Researcher: How does a small helical binder grip a surface where aromatic rings and aliphatic side chains lie among charges and exposed backbone? It has to cover the greasy parts without stranding polar groups away from water. Here that surface belongs to a bacterial polyketide cyclase, and the binder has 65 residues.

The target is: MEAILRDVPEDRILRLTRELPFTAEQLFAAFRDPETLAAWWGPSGFTNTFHEFDFQPGGYWRFVMHGPDGKNYQNDSRFLEITEPTEILFRHLSAPHFQTTIRYEPLEQGCRLDWQMAFDDAHTRDAVAKFAGDGLAQNVDRLTATLSARLPK

The starting binder is: QLRPVSDLDAVVDVMYAISDANPGWSPRRVLRAVARWFAERGYSAEGNLQFFMMFFYDEPDDDDR

Predicted complex (target, then binder):
Amino acid sequence: MEAILRDVPEDRILRLTRELPFTAEQLFAAFRDPETLAAWWGPSGFTNTFHEFDFQPGGYWRFVMHGPDGKNYQNDSRFLEITEPTEILFRHLSAPHFQTTIRYEPLEQGCRLDWQMAFDDAHTRDAVAKFAGDGLAQNVDRLTATLSARLPK
Amino acid sequence: QLRPVSDLDAVVDVMYAISDANPGWSPRRVLRAVARWFAERGYSAEGNLQFFMMFFYDEPDDDDR
């Protein structure tokens, strides 16, 4: 059966939308380039070691996130759809299970980033909202900081 | 050696139960209590809790003395 979640009810979705002063191409490249992605992925203070990063539909993304407390967090995901430069879709294979869709909508100036997490049920979605709710915003803030530091002025 | 909890829904149910019973507790304090609740029963919830814990690793412990 197809693993892609479609037409997911709103009570199973967590979403963050931000207008950023970067093009869709710049934002997409920040994900596609594993050295750049490793620099901004995760909560504040985390670093990453990628063991597999096969950036294509069906490819695996397997990595360890390193907390500033010395604790390591194993993460496994699989890319499902990639449409350059507007959309990246992947499935989080470790618990909790969810599907992430990142969309980059070009604006007259900059880009609207739409980050959606789709869960298999509302109960899990609500737990993530309650107990991990700030993490997505932190991750987007790190993306912004990384691009601001690295892009030509 | 503790047996891993395979059912995320069971872990989430305990998270809500402990959170509801302790309305002044931080999320980190709740999550640590959940881990203890399962450990007392011979189970490790660590695999299911690690996703939540990494968002609060830097949060001060707000346990009363």
């Amino acid at each position: 059966m197809e693993a892609i979640l479609r037409d997911v009810p709103e009570d199973r979705i967590l979403r963050l939308t931000r207008e950023l002063p970067f093009t869709a191409e710049q934002l997409f490249a920040a994900f596609r380039d594993p050295e750049t992605l490793a620099a901004w992925w995760g909560p504040s203070g985390f670093t990453n070691t990628f063991h597999e990063f096969d950036f294509q539909p069906g490819g695996y993304w397997r990595f360890v996130m390193h907390g500033p407390d010395g604790k390591n967090y194993q993460n496994d995901s699989r890319f499902l759809e990639i449409t350059e430069p507007t959309e990246i879709l992947f499935r989080h294979l470790s618990a909790p299970h969810f599907q992430t869709t990142i969309r980059y909508e070009p604006l007259e100036q900059g880009c609207r980033l739409d980050w959606q997490m789709a869960f298999d049920d509302a109960h899990t979605r609500d737990a993530v909202a309650k107990f991990a709710g700030d993490g997505l915003a932190q991750n987007v803030d790190r993306l912004t900081a990384t691009l601001s530091a690295r892009l030509p002025k | 050696q503790l047996r891993p909890v395979s059912d995320l829904d069971a872990v989430v149910d305990v998270m809500y139960a402990i959170s509801d019973a302790n309305p002044g507790w931080s999320p980190r304090r709740v999550l640590r209590a959940v881990a203890r609740w399962f450990a007392e029963r011979g189970y490790s919830a660590e695999g299911n809790l690690q996703f939540f814990m990494m968002f609060f690793y830097d949060e001060p412990d707000d346990d009363d003395r």

Modeller: All the structures and binding effects we discuss are computed predictions; none is measured. Each trial mutates the best binder so far, called the reference, and is compared with it.

Researcher: In the binder, M15 and S19 on helix 1 touch target F131, while F51 on helix 3 meets target P96, F98 and V128. True or false: M15R/S19G/F51V would favor binding.

Modeller: False; predicted binding is far worse, and no reliable pose emerges. Lost packing or a glycine-loosened helix could be responsible, but the mutations cannot be separated.

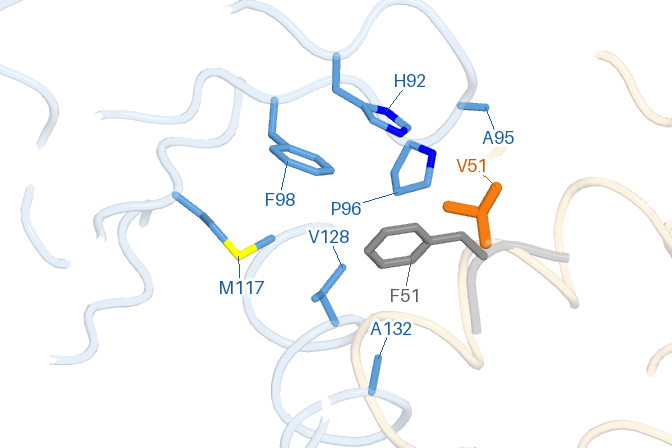
F51V laid onto the reference pose near target P96, F98 and V128, with the old side chain gray, the new one orange and target residues blue. Only one of the repeated predictions is pictured each time, with dashes for its possible hydrogen bonds; some don't hold up in repeat predictions, and the text doesn't count them.

Researcher: Binder Y16 lies against target H123, D126, A127 and K130, hydrogen-bonding to the A127 backbone. Binder F55 touches target P43, A132 and G135. Should Y16L/F55Q be avoided?

Modeller: No, it boosts predicted binding and becomes the reference. L16 keeps target H123 and A127, Q55 keeps target A132, and binder D20 gains a salt bridge to target K130. Position 55 may prefer a polar group, though neither mutation is isolated.

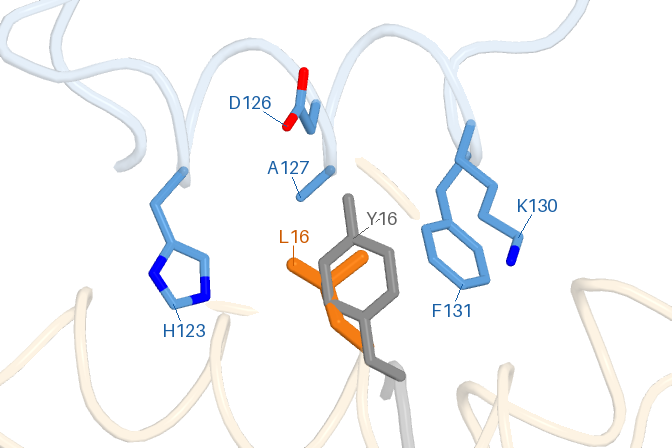
Y16L beside target H123, D126, A127 and K130.

Researcher: Binder V12 and L16 both touch target H123 and A127. Binder Q50 meets target Y73 and hydrogen-bonds to the backbone of target Q74. Will V12L/L16F/Q50D let the binder engage more strongly?

Modeller: Yes, more strongly in the prediction, so all three carry forward. L12 adds target T124, F16 adds target D126, K130 and F131, and D50 stays on target Y73. Fuller coverage of the target helix may outweigh losing binder D20's salt bridge, but the credit belongs to the set.

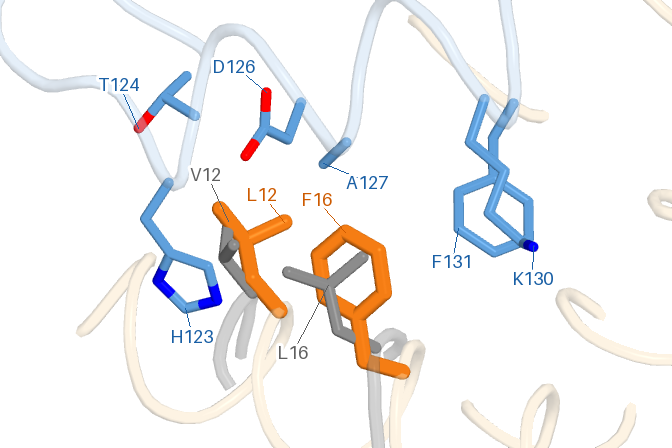
V12L and L16F along target H123, T124, A127, K130 and F131.

Researcher: Binder L12 now rests on target H123, T124 and A127. What's L12Q likely to do to binding?

Modeller: Likely diminish it, by the prediction. Glutamine keeps those neighbors and hydrogen-bonds to target T124, but that probably fails to repay stripping water from its amide.

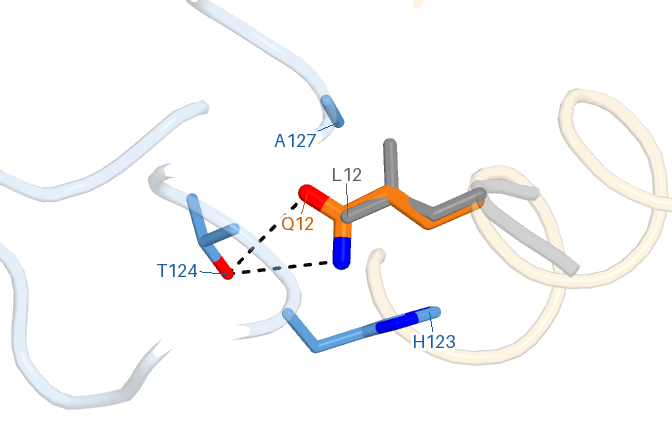
L12Q against target H123, T124 and A127.

Researcher: Binder P60 sits in a loop without lasting target contact. Suppose P60S were present. Would this become a poorer binder?

Modeller: No, it is predicted to be about as good, and the reference stands. Serine finds no steady partner either, which probably explains the indifference.

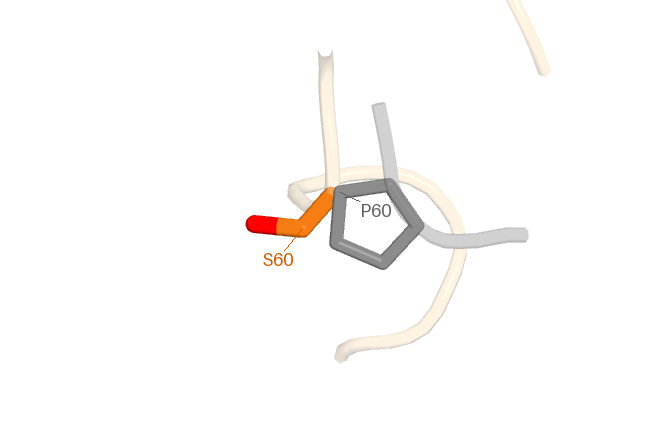
P60S, with no target residue near enough to draw.

Researcher: Binder F52, on helix 3, nestles among target P96, A127, V128 and F131. True or false: F52L would favor binding.

Modeller: False; computed binding falls sharply. Leucine touches target V128, F131 and A132 but misses P96 and A127. It apparently cannot span the patch as the ring does.

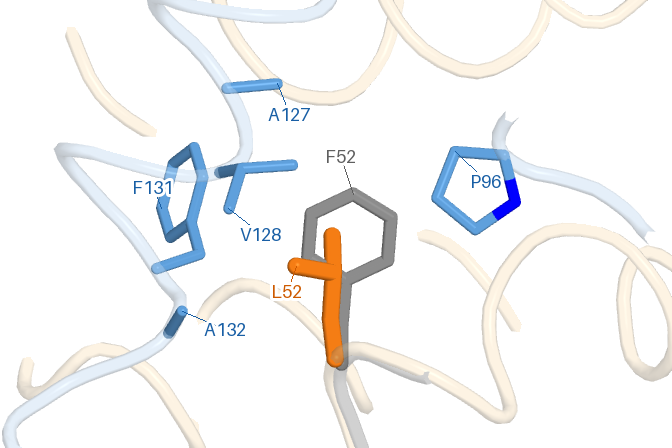
F52L among target P96, A127, V128, F131 and A132.

Researcher: Binder D50 touches target Y73, and binder loop residue Y57 lies on target F46, P68 and D69. Should D50P/Y57R be avoided?

Modeller: Yes, predicted binding drops steeply. P50 still meets target Y73, while R57 moves to target S44 and Q138. Proline may strain helix 3, and losing the tyrosine's packing may also cost.

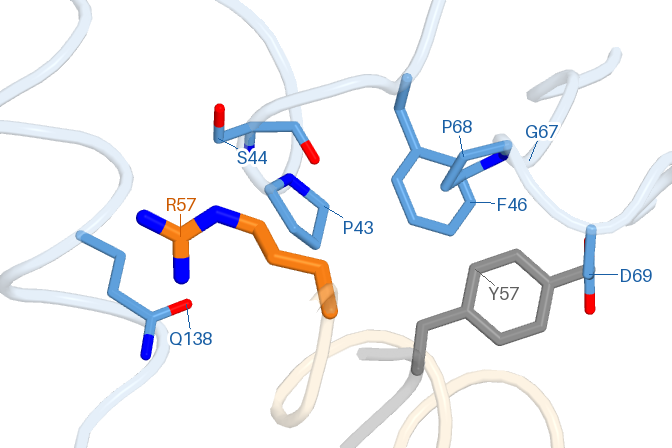
Y57R near target S44, F46, P68, D69 and Q138.

Researcher: Binder L12 contacts target H123, T124 and A127, and binder Q55 contacts target A132. Will L12I/Q55L tighten the grip?

Modeller: No, the modelled grip is weaker. Both residues keep their partners, so their own contacts don't explain it. Elsewhere, binder F51 loses target A132 and binder F52 loses target P96.

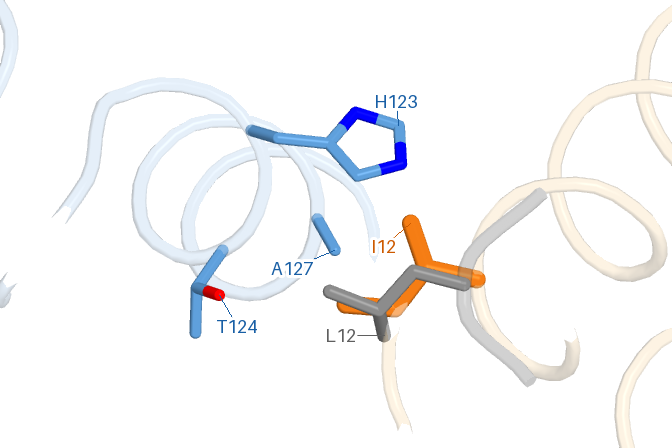
L12I beside target H123, T124 and A127.

Researcher: Binder V30, on helix 2, touches target F131. What's V30I likely to do?

Modeller: Likely nothing; predicted binding is similar, so valine stays. Isoleucine meets the same ring, and its extra carbon seems to add little.

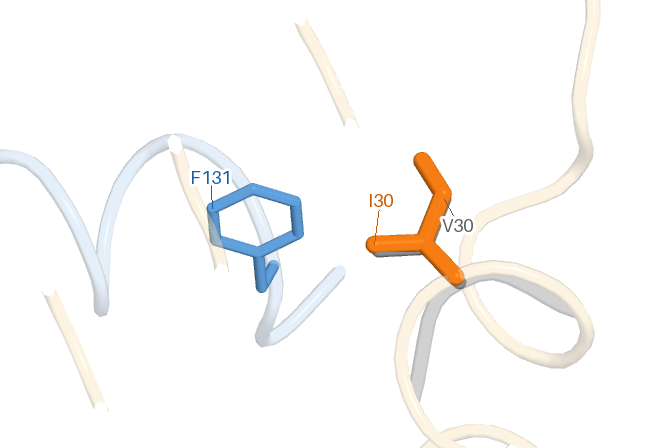
V30I next to target F131.

Researcher: Binder S19 also borders target F131. Suppose S19W were present. Would binding be poorer?

Modeller: No, it is computed to be about as good, and the reference stays. Tryptophan reaches target K130 and F131 while binder F16 loses F131, perhaps an even trade.

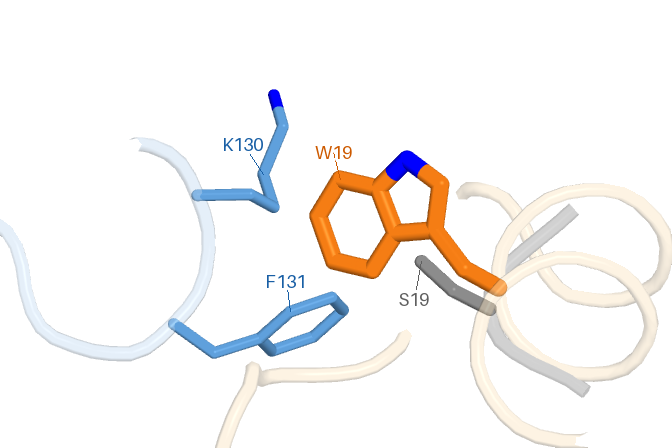
S19W beside target K130 and F131.

Researcher: Return to binder F52, amid target P96, A127, V128 and F131. True or false: F52V would favor binding.

Modeller: False; the prediction is far worse. Valine retains only target F131, probably leaving the hollow underfilled despite being hydrophobic.

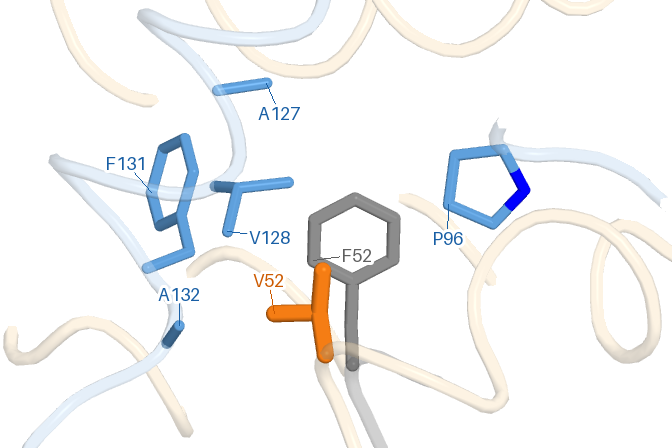
F52V among target P96, A127, V128 and F131.

Researcher: Binder F56 shares target F131 with F52, which covers that same patch. Should F52R/F56M be avoided?

Modeller: Yes, expected binding drops greatly, with no trustworthy pose to inspect. Burying a charge at 52 is a plausible cause, although methionine's part is unknown.

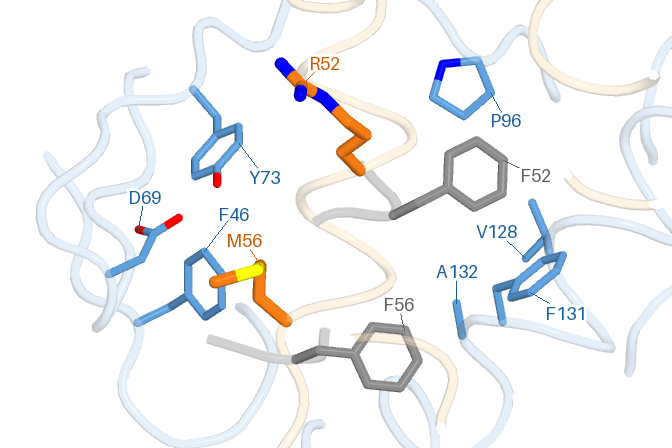
F52R and F56M with target residues including P96, V128, F131 and A132.

Researcher: On binder helix 3, N48 grazes target A95, D50 touches target Y73, and M54 fits against target P43, F46, M65 and Y73. Will N48S/D50E/M54Q make the binder engage more strongly?

Modeller: No, less strongly, as modelled. S48 has no stable contact, E50 keeps target Y73, and Q54 loses target P43 and M65. An amide may suit that greasy cluster poorly, but the other mutations could contribute.

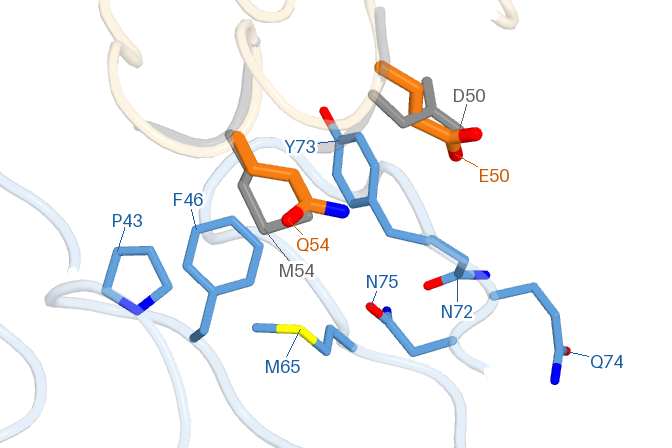
M54Q and D50E near target P43, F46, M65 and Y73.

Researcher: Binder Q55 sits against target A132. What's Q55L likely to do alone?

Modeller: Likely diminish binding, the prediction says. Leucine still touches A132. Binder F51 and F52 lose target A132 and P96 respectively, but they did so with the neutral P60S too, so the cause is unclear. This spot may simply favor a polar side chain.

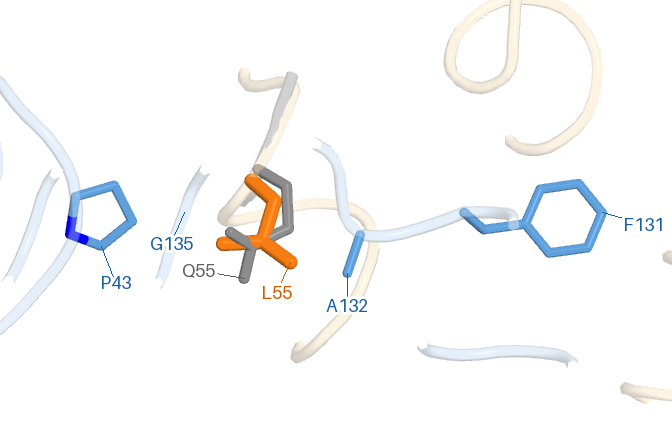
Q55L near target P43, F131, A132 and G135.

Researcher: Suppose L12H replaced the binder leucine lying on target H123, T124 and A127. Would this become a poorer binder?

Modeller: Yes, it is predicted to be poorer. Histidine keeps the same neighbors, so, as with glutamine, polarity is the likely drawback.

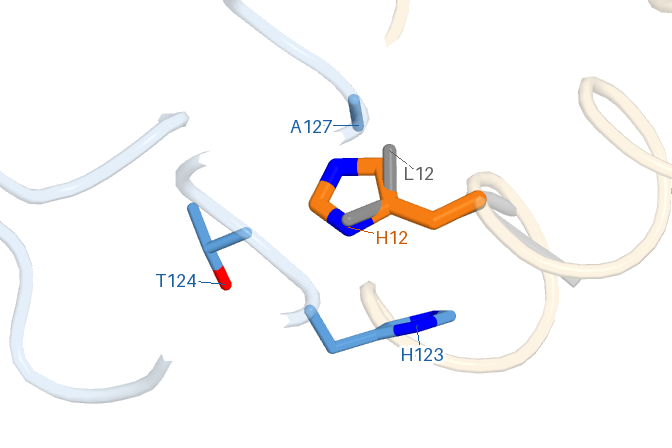
L12H against target H123, T124 and A127.

Researcher: Binder F56, on helix 3, leans on target F131. True or false: relative to the reference, F56N would favor binding.

Modeller: True in the prediction, and it becomes the reference. Asparagine hydrogen-bonds to the backbone of target F131, and binder Y57 gains a bond to the backbone of target D69. Satisfying backbone groups may be worth more here than another ring.

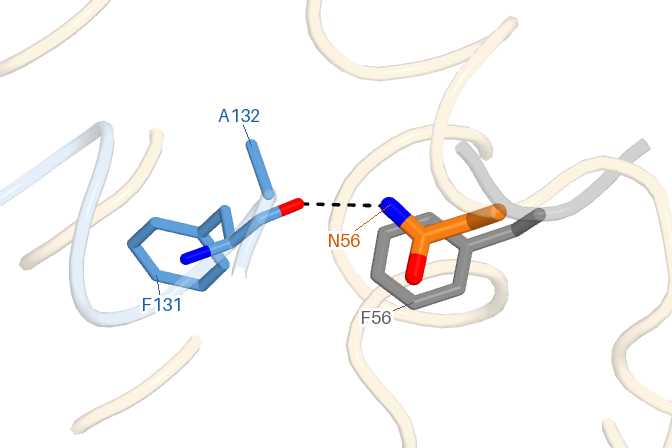
F56N beside target F131 and A132.

Researcher: In this reference, binder F52 touches target A127, V128 and F131. Should F52D be avoided?

Modeller: Yes, computed binding plunges. The pose shifts: D52 touches target M65 and hydrogen-bonds to target N75, while binder F51 loses target F98 and binder M54 loses target F46 and M65. The nonpolar patch probably cannot accommodate a carboxylate.

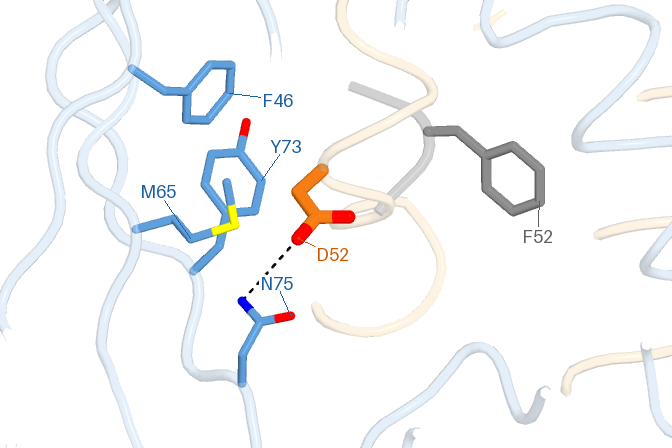
F52D near target F46, M65, Y73 and N75, with the old binder laid onto the new pose.

Researcher: Binder L12 still meets target H123, T124 and A127. Will L12I alone strengthen engagement?

Modeller: No, predicted binding is about as strong, so leucine stays. Isoleucine offers similar nonpolar bulk to the same residues, which suggests Q55L caused their earlier joint loss.

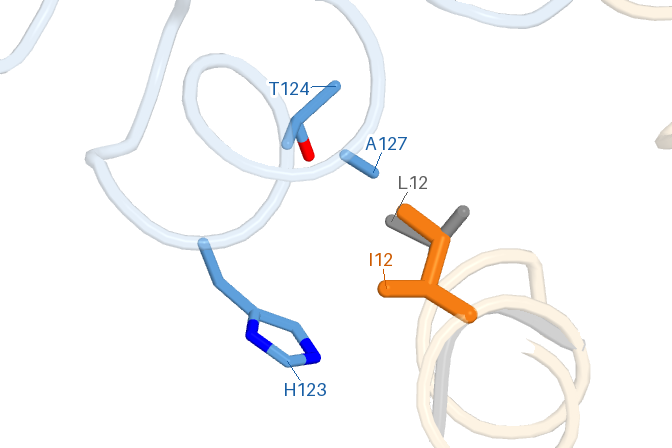
L12I facing target H123, T124 and A127.

Researcher: Binder D50 touches target Y73 and, in this reference, forms a salt bridge with target K71. What's D50V likely to do?

Modeller: Likely diminish binding severely; the prediction yields no dependable pose. Valine cannot pair with lysine and suits helices poorly, and either could matter.

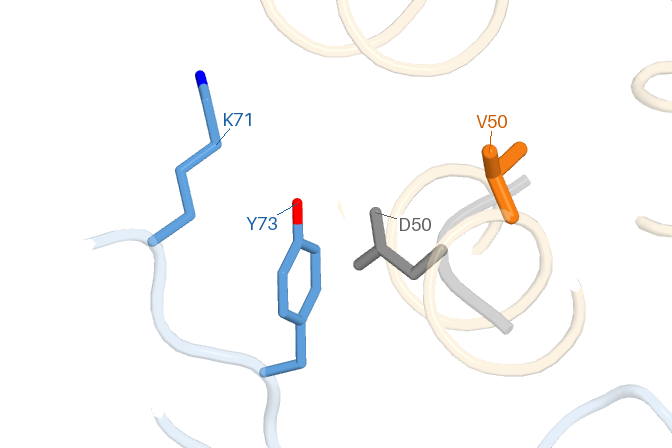
D50V near target K71 and Y73.

Researcher: Which design is best overall?

Modeller: The one carrying V12L/Y16F/Q50D/F55Q/F56N relative to the start. It is predicted to bind far better, with a confidently modelled interface.

Its sequence is: QLRPVSDLDAVLDVMFAISDANPGWSPRRVLRAVARWFAERGYSAEGNLDFFMMQNYDEPDDDDR

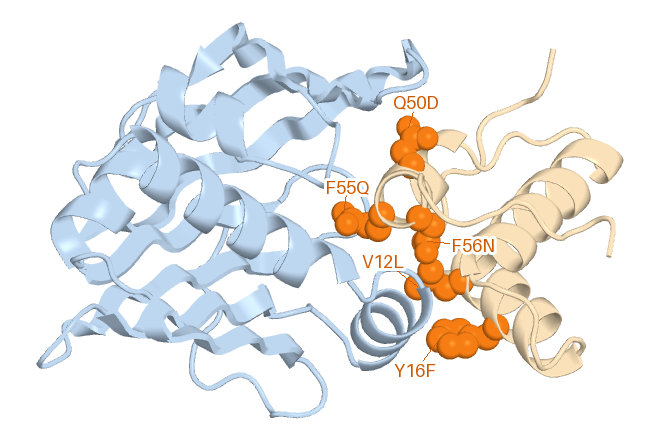
The final complex, with the target pale blue, the binder pale orange and side chains that differ from the start as orange spheres.

Researcher: So what does this target want from a binder?

Modeller: The predictions favor a nonpolar center with polar edges. The clearest preference is phenylalanine at binder 52, against target A127, V128 and F131; smaller or charged replacements all fare far worse. Along the same target helix, they favor leucine or isoleucine at binder 12, with F16 alongside. Binder F51 covers target P96 and F98, M54 covers target F46, M65 and Y73, and Y57 covers target F46 and P68, although positions 16, 51, 54 and 57 change only in combinations.

At the edges, the predictions favor binder D50 beside target K71, glutamine over leucine at 55, and asparagine at 56 to meet the target backbone. Extra bulk at binder 19 or 30 brings no expected gain. Avoid polar residues at 12, valine at 50, and shrinking or charging 52.